Side-chain replacements in a minibinder for an actinomycete ATP-binding protein

The target was an ATP-binding protein from Actinomycetes, or possibly one domain of it, with the sequence: MTQPGLDITFVTEDLYTLRASVAAHAAEFGLADPGLSRLLVVATELATNAIRHGGGSGRLRLWRADGAVYCEVSDEGTGIADPGNAGTQRVPLSEQGGRGLWVVRQFTDAFDISGGPSGAVVTVKIFI

The starting minibinder had the sequence: MTKKEIKEVVKLAKKFLKEVGELSNEAAIYKAEKFIDEIDDYIEDNPNPDHDIIKAYSALLILYHGRERVQERMEREAAAQ

Here is the predicted structure of the unmutated complex.
């Protein structure tokens, strides 16, 4: 029995622990640097967005499929307005919101946002 | 921004990260923000940054996102004295 994907719930205090879990599982899937380092940035920004948007917690899933690592972060917040344009433009740190998804788009090979009034789901892909 | 310039930014950011374990004052927060903004500028025009740049950026982001928890702890400790 090989190792299954990662599926965990996280809260604000867990960012260092979350990063360590993502790194270990992604390395097990065969993702190496720079992709591994890119994924760690992505997971950090997605988790932060979920915590701030989703009421202090979120869920992260990590799996390997079709020569890629997939990372999915979900929350139970109000969703993302205009998902087709979310993160398409850089927003300075000094402004509220939006910057994290811009970063995620820069570091991933595919990006998808879905969800409705009960929360957002952001799924990314990084080729191995 | 040139490759030489971003390498210098990353070098200084790594030194900052070693000297500052947490963002416990406004000057440290401002400095972290400046490093992040400079790396953002580079990434915008250079979508495949070197591994070293990505690692420093990741460390800065983790440090920055933890700043509110640090402030809350310091306020509790100050009130207890």
């Amino acid at each position: 029995m090989t190792q299954p994907g990662l599926d965990i719930t996280f809260v604000t205090e867990d960012l260092y622990t979350l990063r360590a879990s993502v790194a270990a599982h992604a390395a097990e899937f065969g993702l190496a640097d720079p992709g591994l380092s890119r994924l760690l940035v992505v997971a950090t920004e997605l988790a932060t967005n979920a915590i701030r948007h989703g009421g202090g917690s979120g869920r992260l899933r990590l799996w390997r499929a079709d020569g890629a690592v997939y990372c999915e972060v979900s929350d139970e917040g109000t969703g993302i307005a205009d998902p087709g344009n979310a993160g398409t433009q850089r927003v300075p740190l000094s402004e509220q919101g939006g910057r994290g998804l811009w970063v995620v788009r820069q570091f991933t090979d595919a990006f998808d946002i879905s969800g409705g009034p009960s929360g957002a789901v952001v799924t990314v892909k990084i080729f191995i | 921004m040139t490759k030489k310039e971003i390498k210098e930014v990353v070098k200084l950011a790594k030194k900052f990260l070693k000297e500052v374990g947490e963002l416990s004052n406004e000057a440290a927060i401002y400095k972290a923000e400046k490093f992040i903004d400079e790396i953002d500028d580079y990434i915008e025009d250079n979508p495949n940054p070197d591994h070293d740049i990505i690692k420093a950026y990741s460390a800065l982001l983790i440090l920055y996102h933890g700043r509110e928890r640090v402030q809350e702890r310091m306020e509790r400790e100050a009130a207890a004295q």

All structures and outcomes here were computed, so every effect on binding is a prediction that no assay has tested.

The first mutant of the starting design, which served as the template, was E44→D + Y57→F + L61→Y. On binder helix 2, E44 had formed a salt bridge with target R90 and rested on W102. On helix 3, Y57 had lain against target V41, V103 and F107 and hydrogen-bonded to R99, while L61 touched target E45. The mutant was predicted to diminish binding sharply. It could not be placed reliably on the target, so the cause was uncertain, although aspartate has a shorter reach than glutamate and phenylalanine lacks tyrosine's hydroxyl.

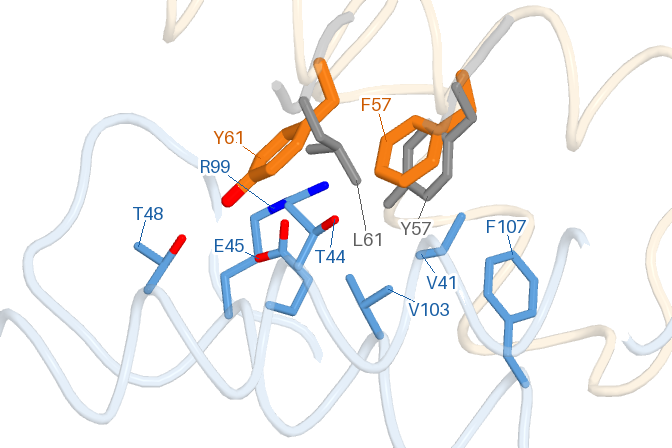
Y57→F and L61→Y laid onto the template's pose near target V41, E45 and R99, with old side chains gray, new ones orange and target residues blue. In every panel, a dashed line is a polar contact in that particular model; the text follows the consensus of the predictions, so the two can differ.

D41→Q + Y57→F combined the same tyrosine replacement with removal of the helix 2 acid that also paired with target R90. Predicted binding again fell steeply, and no dependable pose emerged. Each replacement took a polar partner from a target arginine, so either might have been responsible.

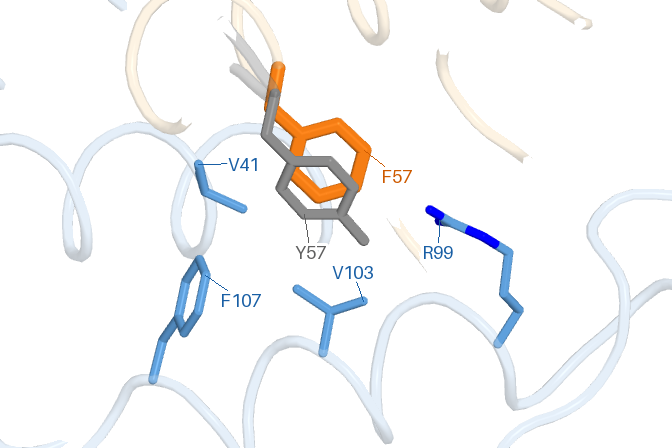
Y57→F beside target V41, R99, V103 and F107.

I36→V + I54→V shortened two isoleucines, one on helix 2 against target L93 and one on helix 3 against target S37 and R38. This was predicted to diminish binding greatly. Both valines kept their partners, and binder D40 gained a backbone hydrogen bond with target R90, but binder E33 left target L93. Looser packing by the smaller side chains was a plausible explanation.

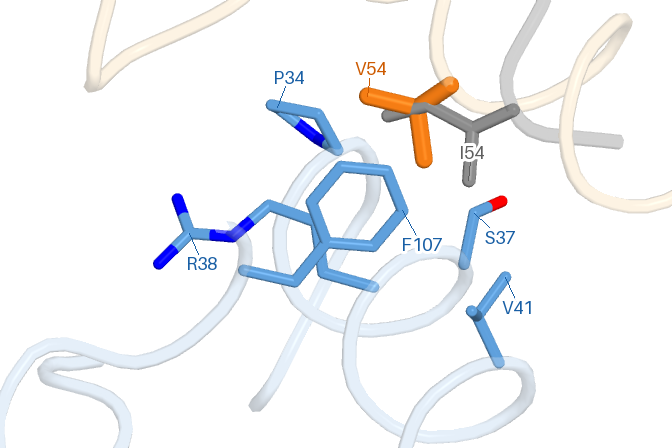
I54→V beside target P34, S37 and R38.

In D40→S + E44→L + H65→K, E44 was replaced along with D40, which had paired with target R99 and touched W102, and helix 3's H65, which had hydrogen-bonded to target E45 and touched T48. A large loss of binding was predicted. S40 kept only a hydrogen bond to R99, L44 lay against target R90, W102 and V103, and K65 reached target L15, T48 and I51. Binder D37 took up a salt bridge with R99, while Y57 switched its hydrogen bond to target E45 and left F107. The new contacts apparently could not make up for the original polar network.

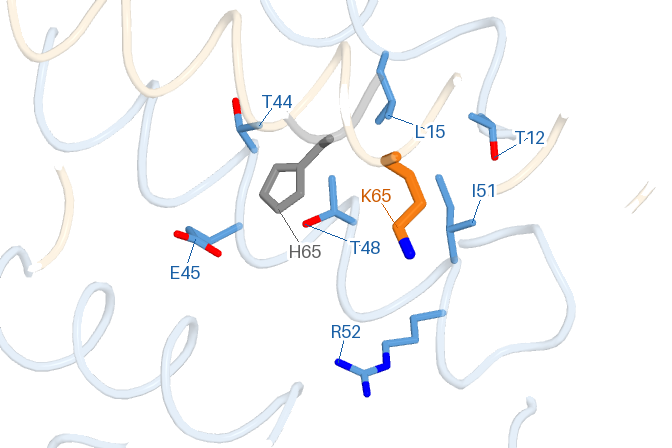
H65→K among target L15, E45, T48 and I51.

E33→R + I36→V + I43→M + L61→M altered both helix 2 contacts with target L93, the packing of I43 on target Q106 and F107, and that of L61 on target E45. The prediction was for much diminished binding, with no trustworthy pose. The cause could not be assigned, though R33 brought positive charge toward an arginine-rich surface.

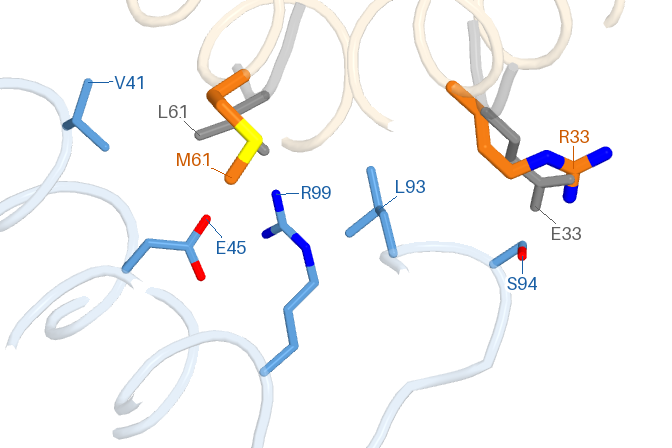
L61→M and E33→R with target E45, L93 and R99.

The mutant N48→E + H51→D + I54→L + H65→D changed the loop residue that hydrogen-bonded to target R38, the helix 3 histidine that hydrogen-bonded to target D33, and the contacts of I54 and H65 already described. It was predicted to diminish binding. E48 found no lasting partner, D51 paired with target R38 and touched F107, L54 moved to target W102 and F107, and D65 paired with target R52. Binder D40, I43 and Y57 lost touch with target W102, Q106 and F107, respectively. The binder seemed to have shifted, gaining salt bridges at the expense of packing.

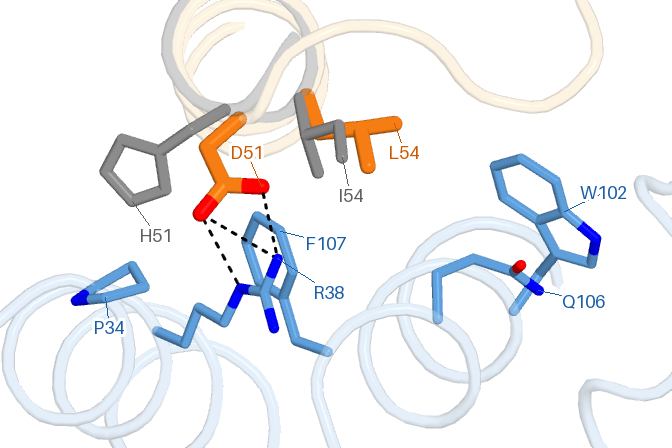
I54→L and H51→D near target R38, W102 and F107, with the old binder laid onto the new pose.

D41→N + E44→K + K55→R replaced both acids paired with target R90, plus a helix 3 lysine that only grazed target S37. Binding was predicted to be far weaker, and the pose was unresolved. Neutralizing one acid and reversing the other probably turned attraction to R90 into repulsion.

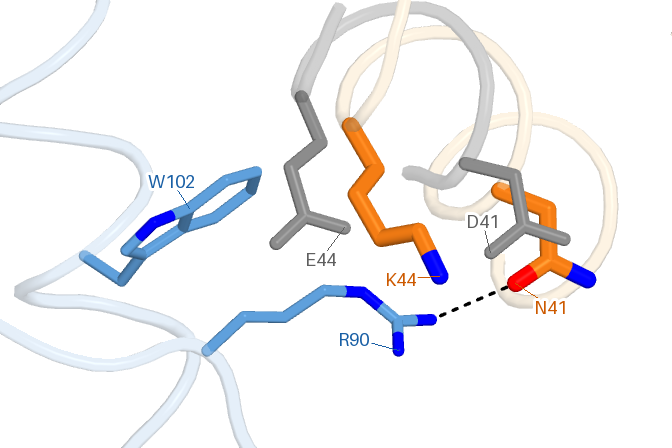
E44→K and D41→N with target R90 and W102.

N48→L + L63→I involved the loop's hydrogen bond to target R38 and a faint helix 3 contact with target Y16. The pair was predicted to diminish binding. L48 still rested on R38, I63 had no persistent contact, and binder I43 gained target W102. Leucine's side chain cannot hydrogen-bond, which was the likeliest cost.

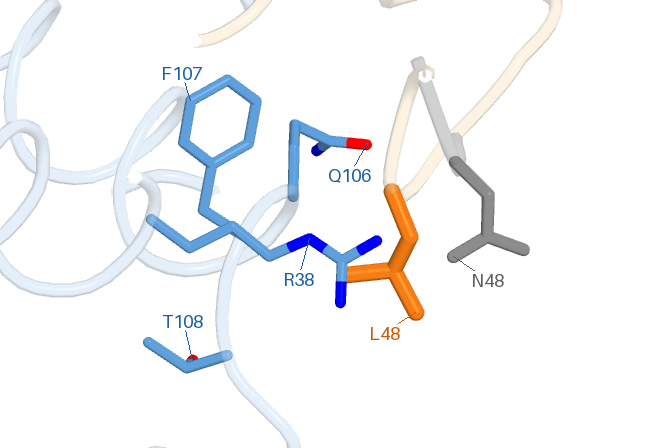
N48→L near target R38, Q106 and F107.

E33→Q + D40→P + Y57→F + Y64→H affected two residues lying on target L93, E33 and helix 3's Y64, and two partners of target R99. Predicted binding dropped heavily, with no credible pose. Proline could have distorted helix 2, but this was also the third mutant containing F57 to lack a pose, which suggested a role for the hydroxyl without isolating it.

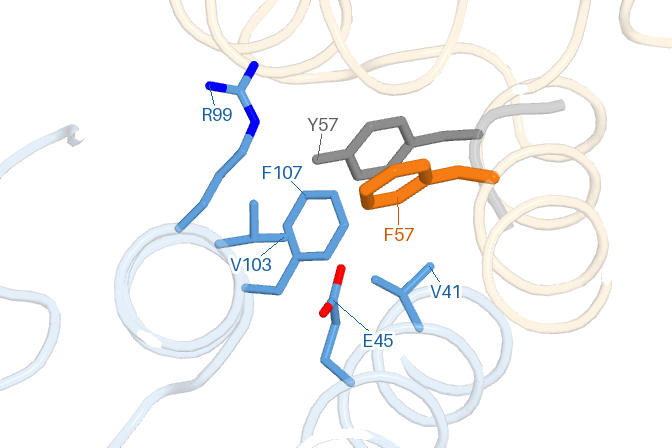
Y57→F with target V41, R99, V103 and F107.

E44→M + I54→V revisited the glutamate on target R90 and W102 and the isoleucine on target S37 and R38. These replacements were predicted to diminish binding severely. Both new residues kept the same neighbors, but methionine could form no salt bridge. That loss may have sufficed, although V54 had also appeared in an earlier large decline.

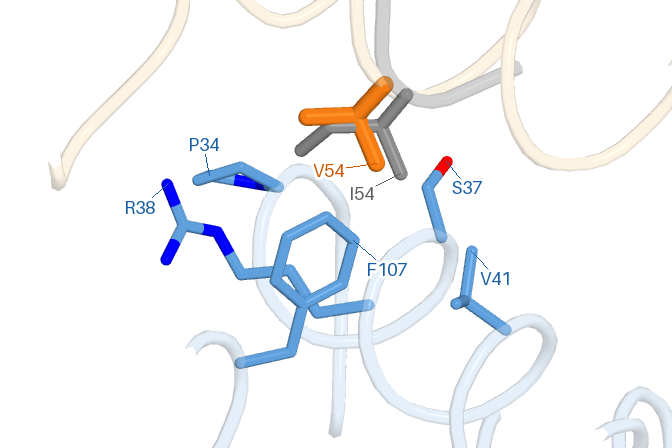
I54→V with target S37, R38 and V41.

In L23→F + H51→L + S58→D + I62→Y, the loop residue L23 had no regular target contact. On helix 3, H51 had bonded to target D33, S58 had only brushed target R19, L40 and V41, and I62 had lain on target L15, Y16 and R19. The mutant was predicted to boost binding and became the template. D58 formed a salt bridge with R19 and touched V41, Y62 covered L15 and R19, and L51 rested on target D33 and P34. Binder K55 now paired with D33 and binder I43 reached target W102, while F23 stayed off the interface. The two added salt bridges offered a likely explanation, though the credit could not be divided.

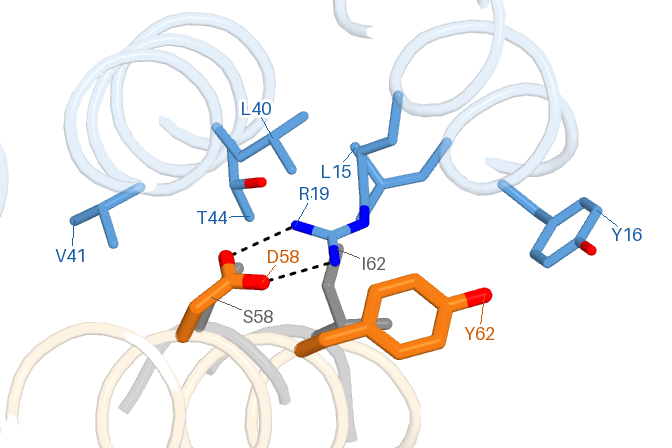
I62→Y and S58→D beside target L15, R19 and V41.

N25→V + E38→Q changed two helix 2 residues with no sustained contact with the target. A further boost in binding was predicted, and both were carried into the template. Neither new residue engaged the target, so the contacts did not explain the gain.

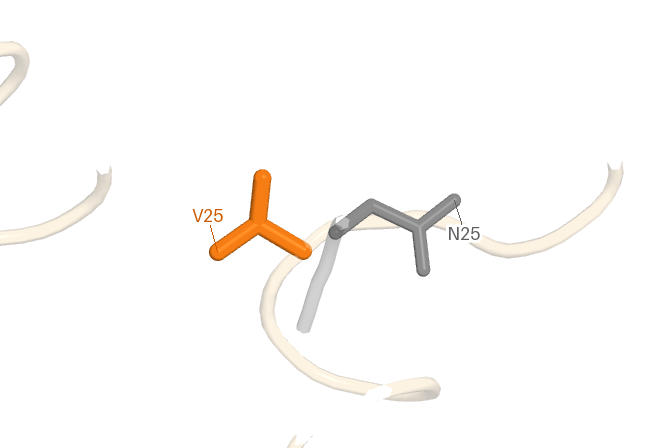
N25→V, with no target residue close enough to be drawn.

D58→W + Y64→F + E68→D replaced the new partner of target R19, the tyrosine on target L93 and a helix 3 glutamate paired with target R52. This combination was predicted to diminish binding strongly. F64 and D68 retained their partners, while W58 lay against target R19, L40 and V41 and hydrogen-bonded to T44. Binder Y62 left target L15, and binder D37 lost a backbone hydrogen bond with target R90. The bulky ring probably disturbed its neighbors as well as sacrificing the salt bridge.

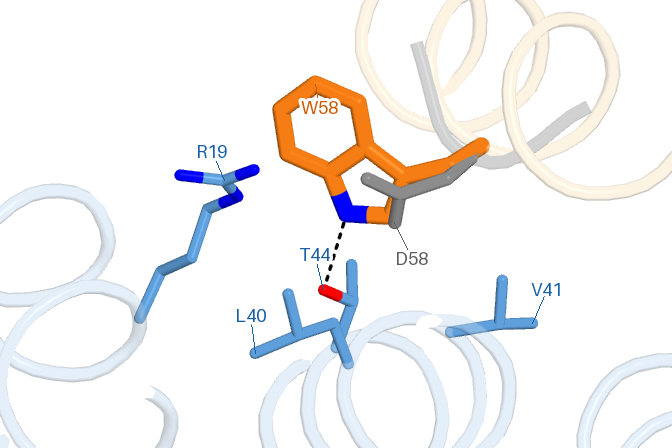
D58→W among target R19, L40, V41 and T44.

V25→N + D40→E + D58→N + L61→Y restored an asparagine away from the interface and changed D40, then on target R90, R99 and W102, D58, paired with target R19, and L61, on target E45. The predicted result was a steep fall in binding. E40 formed salt bridges with both R90 and R99, but N58 only hydrogen-bonded to R19. Y61 hydrogen-bonded to E45, and binder Y57 lost its bond to R99. The weaker link to R19 and the disturbance of Y57 may have outweighed the extra salt bridge.

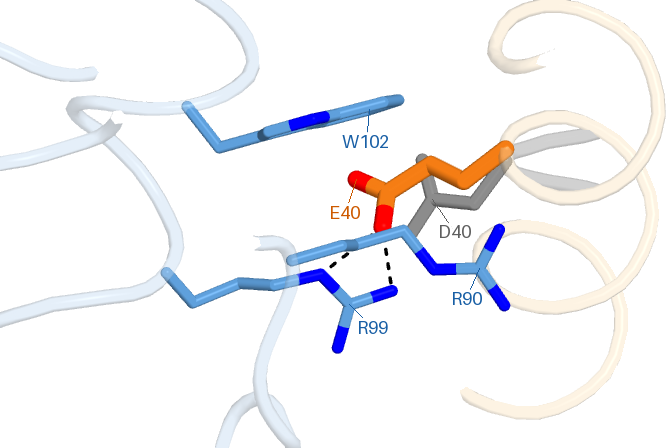
D40→E beside target R90, R99 and W102.

I36→V + L61→Y + H65→N altered the contact with target L93 and both helix 3 residues touching target E45. Binding was predicted to diminish. V36 stayed on L93, Y61 bonded to E45 and touched target V103, and N65 stayed on target T48 but bonded to R52 instead of E45. Binder D37 paired with target R99, whereas Y57 again lost that arginine, hinting that a tyrosine at 61 interfered with it.

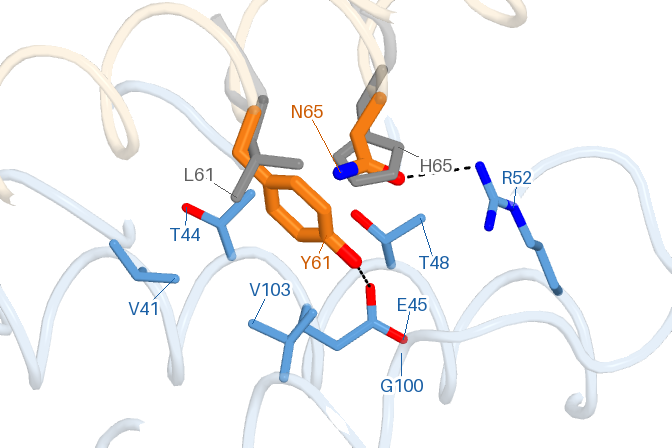
L61→Y and H65→N near target E45, T48, R52 and V103.

K14→E + E68→K + V70→I changed two residues without stable target contacts, on helices 1 and 3, and reversed the charge of E68, the partner of target R52. The mutant was predicted to boost binding and was adopted as the template. None of the new residues held a contact with the target, which left the gain unexplained but suggested that the E68 salt bridge was dispensable.

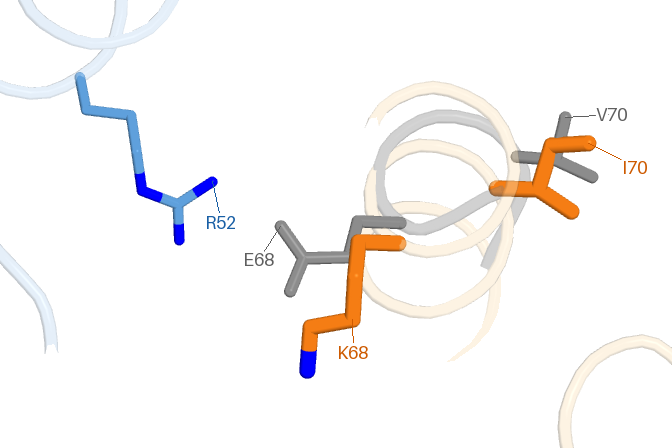
E68→K and V70→I with target R52.

I36→D + N48→A replaced the isoleucine on target L93 and the asparagine bonded to target R38. A large reduction in binding was predicted. D36 still touched L93, hydrogen-bonded to its backbone and paired with target R99. A48 scarcely reached R38, however, and binder P47 lost its backbone hydrogen bond to it. Loosening of the loop, or a charge beside the nonpolar L93, could account for the decline.

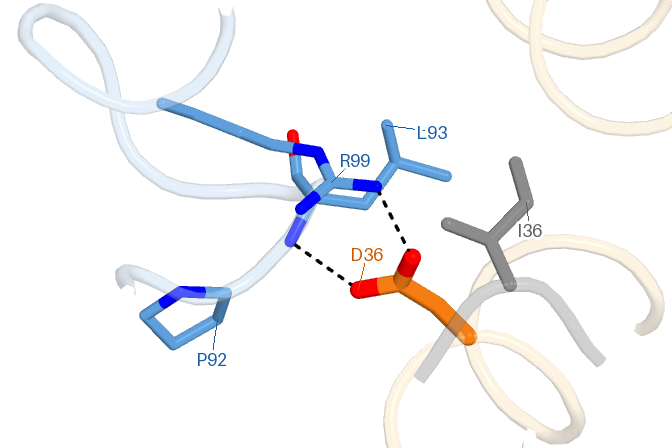
I36→D beside target P92, L93 and R99.

The best design therefore carried K14→E + L23→F + N25→V + E38→Q + H51→L + S58→D + I62→Y + E68→K + V70→I. It had a confidently modelled interface, was predicted to bind far better than the starting design, and had the sequence: MTKKEIKEVVKLAEKFLKEVGEFSVEAAIYKAEKFIDQIDDYIEDNPNPDLDIIKAYDALLYLYHGRKRIQERMEREAAAQ

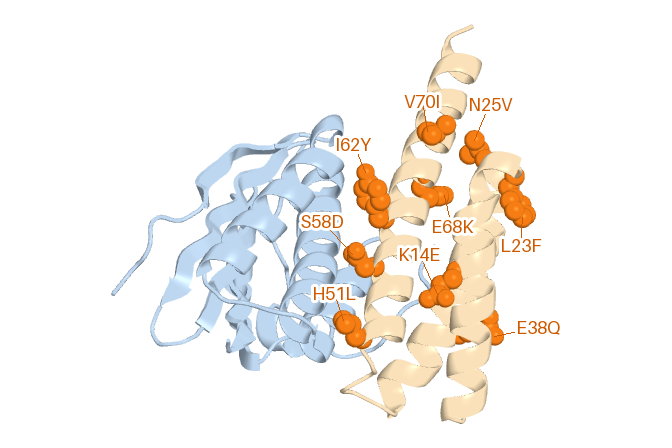
The final complex, with the target pale blue, the binder pale orange and side chains that differ from the start as orange spheres.

The predictions favored a binder that met the target's arginines with well-placed acids: D41 and E44 for R90, D40 for R99 and D58 for R19. Target R52 paired with binder E72 in the final model and did not seem to need an acid at 68. Specific polar partners were also favored, namely Y57 for target R99, H65 for target E45, N48 for target R38 and K55 for target D33. Around them, the preferred packing came from I36 and Y64 on target L93, I43 on Q106 and F107, the Y57 ring on V41, V103 and F107, I54 on S37 and R38, L51 on P34, L61 on E45, and Y62 on L15 and R19.

The predictions disfavored mutants that removed the acids facing R90 or R19, the hydroxyl of Y57 or the amide of N48, as well as those that shortened I36 or I54 or put tyrosine at 61. Added salt bridges did not reliably compensate when established contacts were lost. Because every mutant combined replacements, these preferences remained inferences about individual positions.